Engineer: What is the target, and where does the binder sit on it?

Analyst: It is KKE02_02990, a UPF0311 protein from Alphaproteobacteria, or possibly one domain of it. The site spans several arginine-rich strands, nearby loops and a short helix.

Engineer: The target sequence is: MTTETTPFLIFECSIGKPVSLGDAGQGARRMIPITGGTFTGEIAGRILGDGADWQFVLPDGTIELSAHYILETEDGARIEVNSDGLRAGAPEVLEALARGESLSPDQYYFRTAMRFRTGAAKYAHLNRQLYVARGARAPAGVRLEVFRVL

The starting design, a 72-residue minibinder, is: SKGKERRLKFAREDKEIVIEQIVKYNNGEYDISMDIIEMILMDFGIDVDSSLSDEEKKEELEKQIDELLEEQ

The predicted pose of the binder on its target:
Amino acid sequence: MTTETTPFLIFECSIGKPVSLGDAGQGARRMIPITGGTFTGEIAGRILGDGADWQFVLPDGTIELSAHYILETEDGARIEVNSDGLRAGAPEVLEALARGESLSPDQYYFRTAMRFRTGAAKYAHLNRQLYVARGARAPAGVRLEVFRVL
Amino acid sequence: SKGKERRLKFAREDKEIVIEQIVKYNNGEYDISMDIIEMILMDFGIDVDSSLSDEEKKEELEKQIDELLEEQ
Repeated sequence: MTTETTPFLIFECSIGKPVSLGDAGQGARRMIPITGGTFTGEIAGRILGDGADWQFVLPDGTIELSAHYILETEDGARIEVNSDGLRAGAPEVLEALARGESLSPDQYYFRTAMRFRTGAAKYAHLNRQLYVARGARAPAGVRLEVFRVL
Repeated sequence: SKGKERRLKFAREDKEIVIEQIVKYNNGEYDISMDIIEMILMDFGIDVDSSLSDEEKKEELEKQIDELLEEQ
């Protein structure tokens, strides 16, 4: 089982300030607002600003991600996204990021499993395919390269 | 935990950077480079009044961090 070598889509997600919910014993719970953005590739459009990424921050610095949001294509179709994943890095890598050092996305692990759902007939093929994404820090928030699982 | 001890060491060795990042975070700035900063805030119960000026926030944070470092 492999993925495509070129991204199916590229997302530029805008995010807001975390809303902290504290730690009830499973890790620090927080919600990251998804405030908008764009996507390009085989399909293009915008990311709607009504979504969120619900996260656990674990003591070792691993972050469990669970994002749910909506895309709107240039021709007005809407696509629901569910994305679950992990963000992790060695302590020295996380420290370097905090110091403002420029790091390759390959120096930390930011990976999600992604599913789409749409009632738009033109895009119904998305309902029958699984995706993975590679994430990176970006000026507007987060960049995701989305790959079809073959 | 080893993670908590390591983050305390980072706050000791890079104190000015940590304070600057906490001020930015407290002012509403966020990107994924700040994940370790949020861990530090939670680990050690660091907090600062968001209504303070940046200079006042830095002074208060320096006091809180210095107190933590003296407890070691």

How firm is the evidence?

Analyst: Every structure and outcome here is computed, and none is measured in an assay. Each mutant is compared with the working design, the best so far. Mutations are always in the binder, and the contact partners I name belong to the target.

Engineer: Does D31E/D35N gain or lose affinity compared with the starting design?

Analyst: It is predicted to lose a great deal. Binder Asp31 forms a salt bridge with target Arg137, while Asp35 bridges to Arg30 and Arg87. Glutamate lengthens the first side chain and asparagine neutralizes the second. Either could upset the charge pairing, but no reliable bound structure emerges.

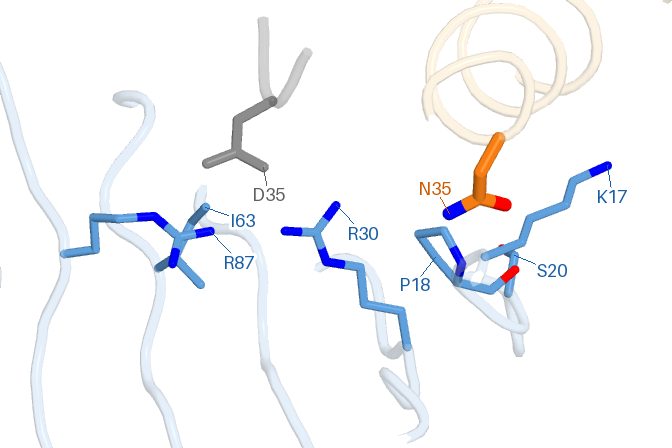
D35N laid onto the earlier pose near target Arg30, Ile63 and Arg87, with the old side chain gray, the new one orange and target residues blue. Only one of the repeated predictions is pictured each time, with dashes for its possible hydrogen bonds; the text goes by what most predictions agree on, which may be fewer bonds.

Engineer: What would you expect R6V/M39Q to do to binding strength?

Analyst: Probably weaken it severely, and the binder's placement becomes uncertain. Valine cannot reproduce Arg6's salt bridge to target Glu95. Glutamine puts a polar amide where Met39 rests against Val57 and Gly61, plausibly a poor match for that nonpolar patch.

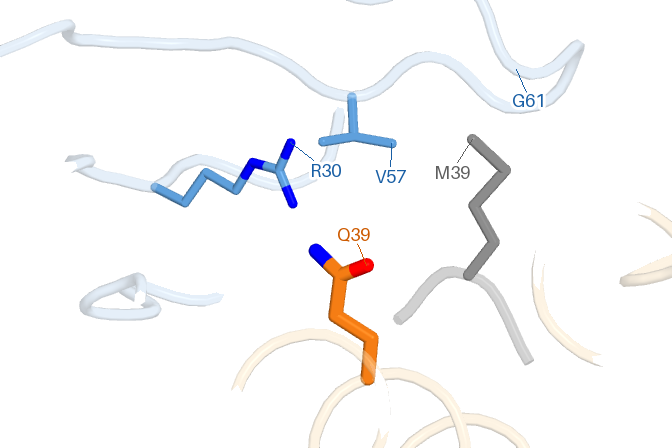
M39Q overlaid on the earlier pose, with target Arg30, Val57 and Gly61.

Engineer: Does R6K/F10M affect how the binder binds?

Analyst: It seems to: predicted binding weakens sharply, with no dependable pose. Lysine keeps Arg6's charge but has less reach. Methionine lacks the flat ring that Phe10 lays across target Glu95, Ala98 and Arg99. Shape may matter at either position.

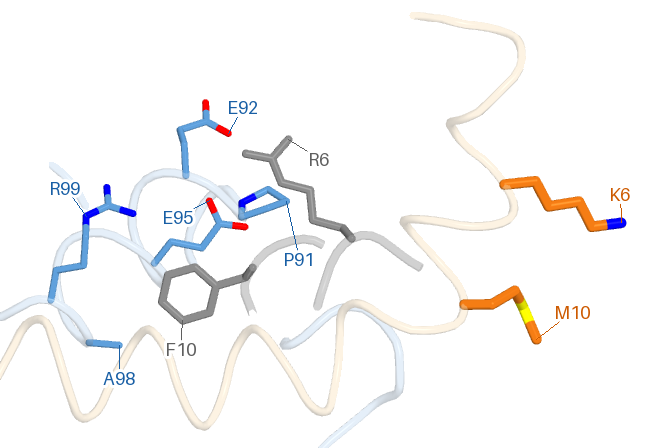
R6K/F10M overlaid on the earlier pose, with target Pro91, Glu95, Ala98 and Arg99.

Engineer: Should I expect Y30F/E38Q to boost binding?

Analyst: Yes, a boost is likely, and this becomes the working design. Binder Phe30 gives up tyrosine's hydrogen bond to target Arg30, keeps Ile15 and Pro18, and adds packing against the target's Arg30 and Ile32. Binder Tyr25 now hydrogen-bonds to that arginine. Gln38 trades a salt bridge with Arg30 for contact with Ala28 and Val57. Extra packing may outweigh the lost charge pair, though the mutations share the credit.

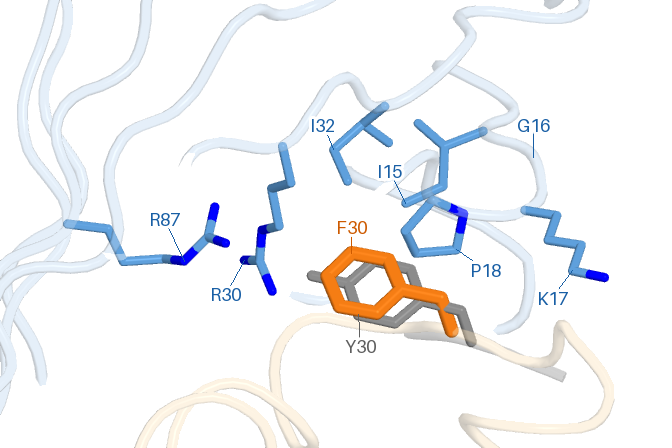
Y30F beside target Ile15, Pro18, Arg30 and Ile32.

Engineer: Would F30N/S33E count as affinity maturation?

Analyst: No, predicted affinity erodes badly and no convincing pose remains. Asparagine removes the ring covering target Ile15 and Pro18. Glutamate brings bulk and charge where little Ser33 meets Leu97. Both look ill suited to hydrophobic neighbours.

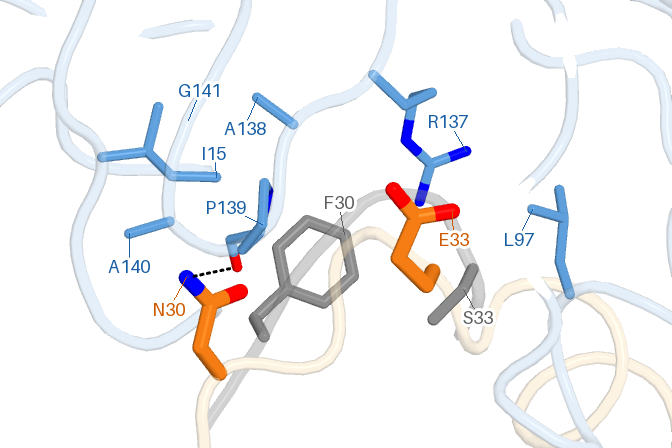
F30N/S33E with target Ile15, Leu97 and Arg137.

Engineer: Would I36Y/S50D hurt the binder's grip?

Analyst: No, it is expected to improve it, and both mutations carry forward. Like isoleucine, Tyr36 lies against target Leu94 and Glu95, but it also hydrogen-bonds to Glu95. Nearby, binder Ile37 reaches Ala98 and Gln38 shifts from Ala28 to Arg30, while Tyr25 loses its hydrogen bond. Position 50 has no lasting target contact either way, so tyrosine is the likelier cause, though it isn't tested alone.

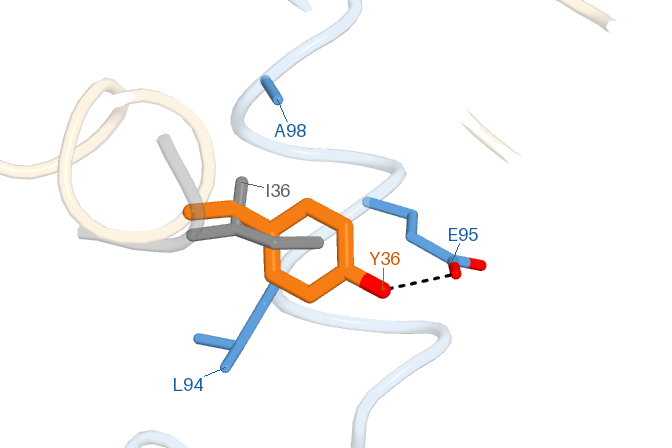
I36Y beside target Leu94, Glu95 and Ala98.

Engineer: Does A11I/Q38Y gain or lose affinity?

Analyst: It gains predicted affinity and becomes the working design. Gln38 touches and hydrogen-bonds to target Arg30. Tyr38 instead spans Arg30 and Val57 and hydrogen-bonds to Ser20, although binder Met42 loses Ala28. A ring with a polar tip seems to suit this mixed surface. Position 11 makes no consistent contact, but an indirect contribution remains possible.

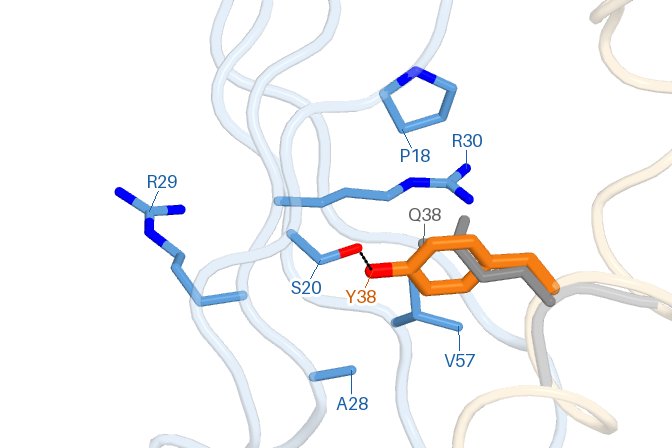
Q38Y among target Ser20, Arg30 and Val57.

Engineer: What should Q21E/D35G do to binding strength?

Analyst: Probably weaken it greatly, leaving no trustworthy pose. Gln21 hydrogen-bonds to the backbone of target Ala98, and glutamate cannot donate such a bond. Glycine removes Asp35's two salt bridges and its contact with Ile63, and may loosen the binder's third helix.

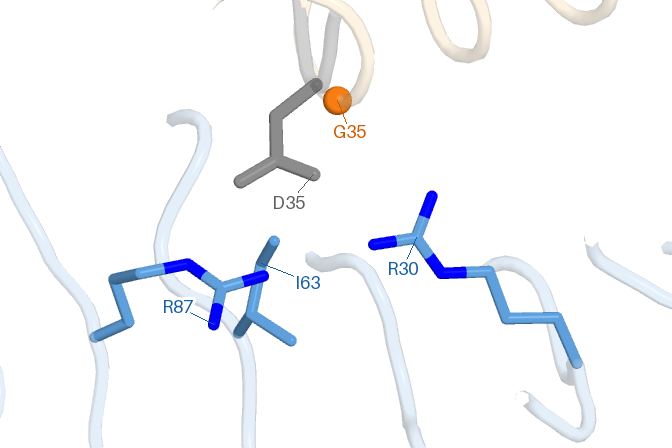
D35G overlaid on the earlier pose, with target Arg30, Ile63 and Arg87.

Engineer: Does D31K/Y38D affect binding?

Analyst: Apparently so: modelled binding falls steeply, and the binder finds no settled position. Lysine replaces Asp31's attraction to target Arg137 with likely repulsion. Aspartate at 38 removes the ring that covers Arg30 and Val57.

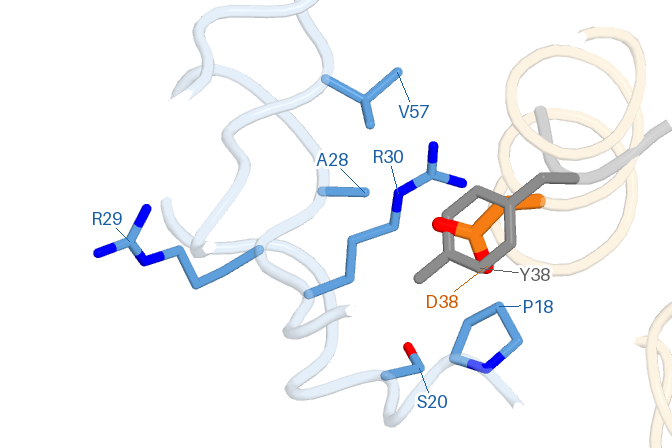
Y38D near target Ser20, Arg30 and Val57.

Engineer: Should I expect a boost from F30Y/Y38Q?

Analyst: No, expect a large decline. Binder Tyr30 regains its hydrogen bond to target Arg30 but loses contact with the target's Ile32. Gln38 only grazes Pro18, Ser20 and Arg30, giving up tyrosine's hydrogen bond and packing. Both residues appear in earlier working designs, so their value seems relative: here the restored bond does not appear to repay the lost coverage.

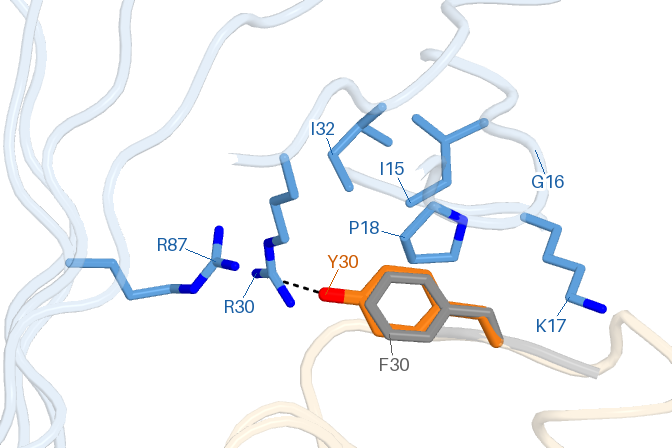
F30Y beside target Ile15, Pro18, Arg30 and Ile32.

Engineer: Would R6H/D31F be an affinity-maturing change?

Analyst: No, it erodes computed affinity heavily. In the working design, Arg6 bridges to both target Glu92 and Glu95, whereas His6 merely touches Pro91 and Glu92. Phe31 brushes Arg137 and Pro139, with no salt bridge. Binder Asp14 also ends up near the like-charged Glu95. Losing charge pairs at two separate places probably explains the drop.

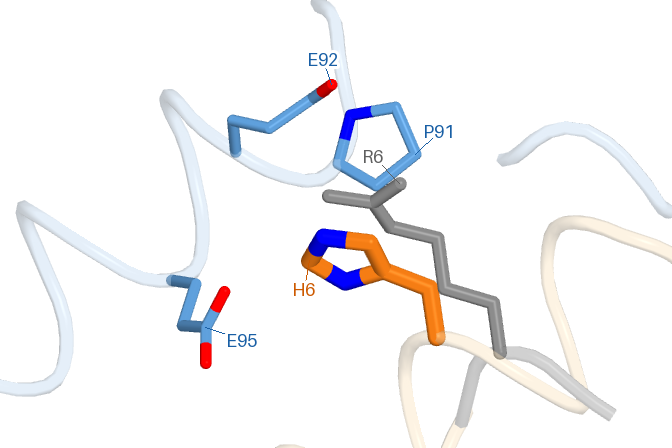
R6H near target Pro91, Glu92 and Glu95.

Engineer: Would Y36N/Y38E hurt the grip?

Analyst: Yes, it is predicted to weaken it substantially. Asn36 scarcely reaches target Leu94 and loses Glu95. Glu38 keeps the Ser20 hydrogen bond but exchanges Arg30 and Val57 for Ala28. Binder Phe10 also slips off Ala98 and Arg99. The rings evidently may supply packing that smaller polar groups cannot.

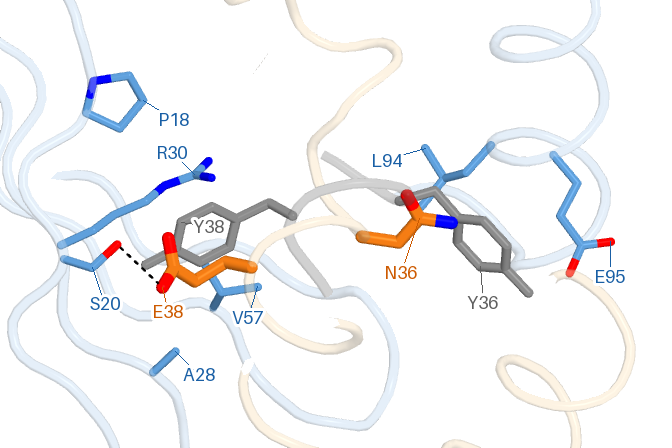
Y36N/Y38E with target Ser20, Ala28, Leu94 and Glu95.

Engineer: Does D35E/Y38D gain or lose affinity?

Analyst: It loses a lot in the prediction. Glu35 keeps the salt bridges to target Arg30 and Arg87, and Asp38 adds another to Arg30, so charge pairing alone doesn't explain this. Position 38 does lose Ser20 and Val57 while picking up Pro18, and binder Arg6 loses Glu92. The missing ring or the longer acid could be responsible.

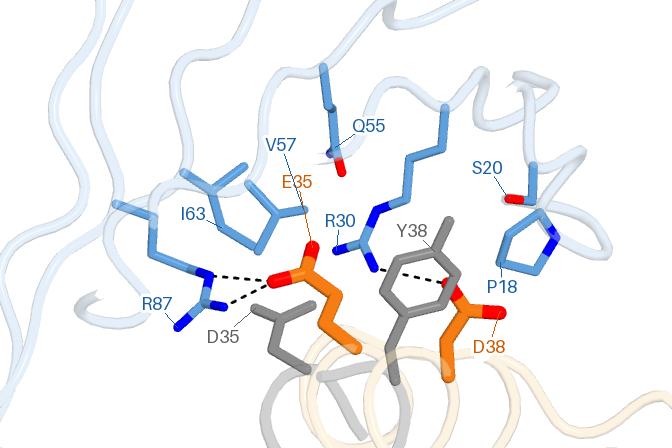
D35E/Y38D around target Arg30, Val57, Ile63 and Arg87.

Engineer: What would you expect from R6A/D35H?

Analyst: Probably much weaker binding, with no credible bound arrangement. Alanine cannot reach Arg6's partners, target Glu92 and Glu95. Histidine puts a bulkier ring with no negative charge where Asp35 pairs with Arg30 and Arg87.

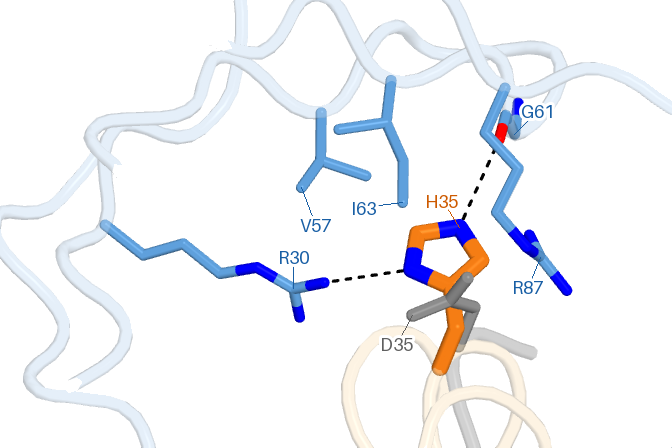
D35H near target Arg30, Ile63 and Arg87.

Engineer: Does F10V/I32W affect binding?

Analyst: It seems to: predicted binding deteriorates drastically and the pose is unresolved. Valine offers less surface than Phe10 to the target's helix. Binder Ile32 nestles against Arg87, Phe110 and Arg137, where tryptophan may simply be too large.

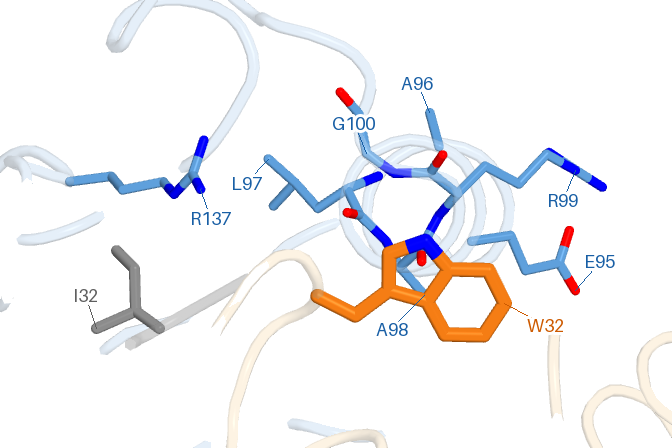
I32W overlaid on the earlier pose, with target Leu97, Ala98 and Arg137.

Engineer: Should I expect G28Y/Y36Q to boost binding?

Analyst: No, expect a steep decline, without a reliable pose. Gly28 only skims target Lys17, but its loop may depend on glycine's flexibility. Glutamine at 36 could still hydrogen-bond, yet lacks the ring that lies on Leu94 and Glu95.

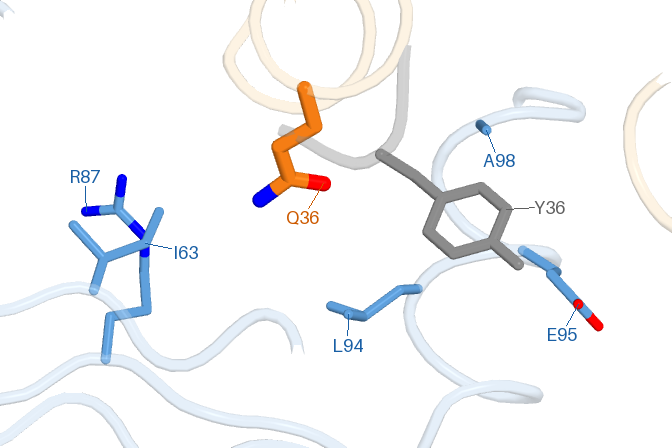
Y36Q overlaid on the earlier pose, with target Leu94, Glu95 and Ala98.

Engineer: Would R6K/D31G mature affinity?

Analyst: No, modelled affinity drops sharply and the placement is doubtful. Lysine may not span target Glu92 and Glu95 as arginine's broad tip does, and glycine abolishes Asp31's bridge to Arg137. Both R6K mutants carry a second mutation, so lysine's own cost is unknown.

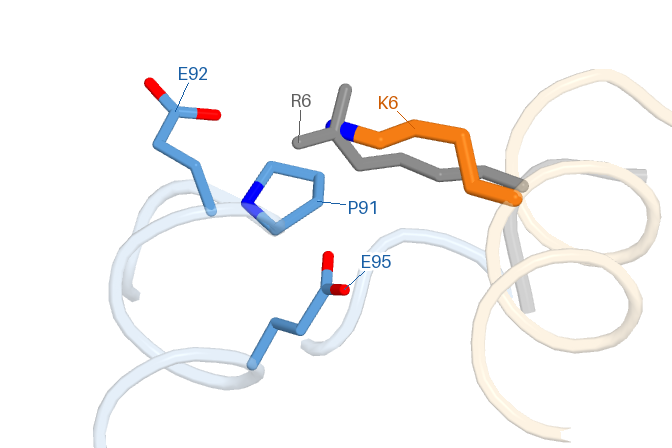
R6K near target Pro91, Glu92 and Glu95.

Engineer: Would Q21N/Y38E hurt the grip?

Analyst: Yes, a large weakening is predicted. Asn21 retains the hydrogen bond to target Ala98's backbone. Glu38 bridges to Arg30 and touches Val57 but loses Ser20, while binder Ile32 loses Phe110 and Ser33 loses Arg137. Again, a salt bridge seems a poor substitute for tyrosine, though the shorter residue at 21 may also shift the binder.

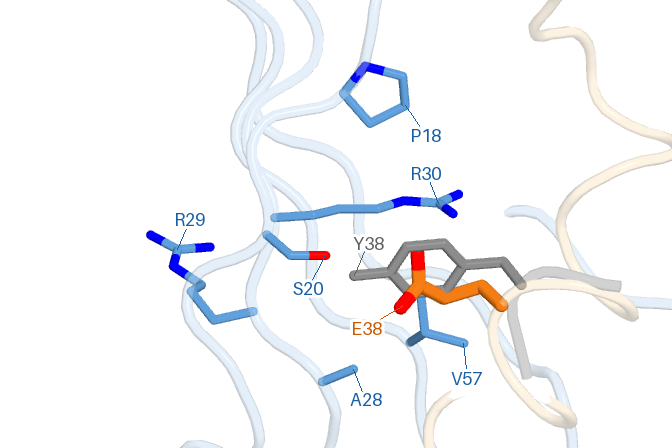
Y38E among target Ser20, Arg30 and Val57.

Engineer: Does F10L/D14V gain or lose affinity?

Analyst: It is predicted to lose heavily, with no clear pose. Leucine stays hydrophobic but lacks Phe10's flat face, and valine removes Asp14's salt bridge to target Arg99. Both original residues contact that arginine, so the pair may release it from two sides.

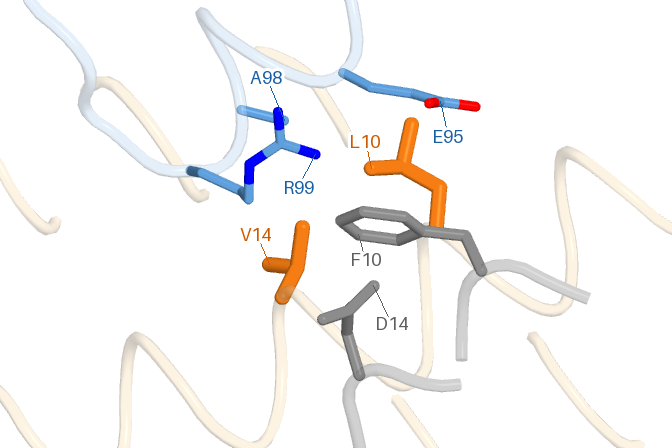
F10L/D14V overlaid on the earlier pose, with target Glu95, Ala98 and Arg99.

Engineer: Which design comes out best overall?

Analyst: The one carrying A11I/Y30F/I36Y/E38Y/S50D relative to the start. Its predicted binding is far better, and its interface is modelled with confidence. Its sequence is: SKGKERRLKFIREDKEIVIEQIVKYNNGEFDISMDYIYMILMDFGIDVDDSLSDEEKKEELEKQIDELLEEQ

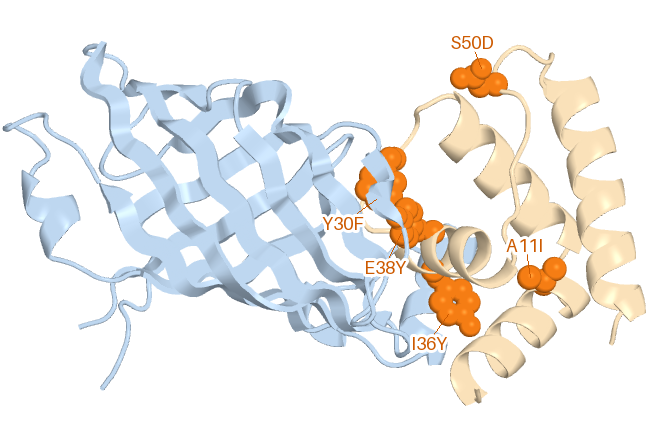
The final complex, with the target pale blue, the binder pale orange and side chains that differ from the start as orange spheres.

Engineer: What does this target want from a binder?

Analyst: The predictions favor matched charges combined with aromatic packing. On the binder, Arg6 pairs with target Glu92 and Glu95, Asp14 with Arg99, Asp31 with Arg137, and Asp35 with Arg30 and Arg87. Phenylalanine suits position 10, against the target's helix, and position 30, over Ile15 and Pro18. Tyrosine suits 36 and 38, where it packs and also hydrogen-bonds to target Glu95 and Ser20 respectively. Binder Ile32 and Met39 supply nonpolar contact, and Gln21 holds the target's backbone.

Every mutant pairs two mutations, so individual roles remain inferences. Still, the predictions argue against removing or reshaping those charged side chains, shrinking the rings, adding bulk at 32 or 33, and replacing Tyr38 with an acid just because a target arginine is nearby.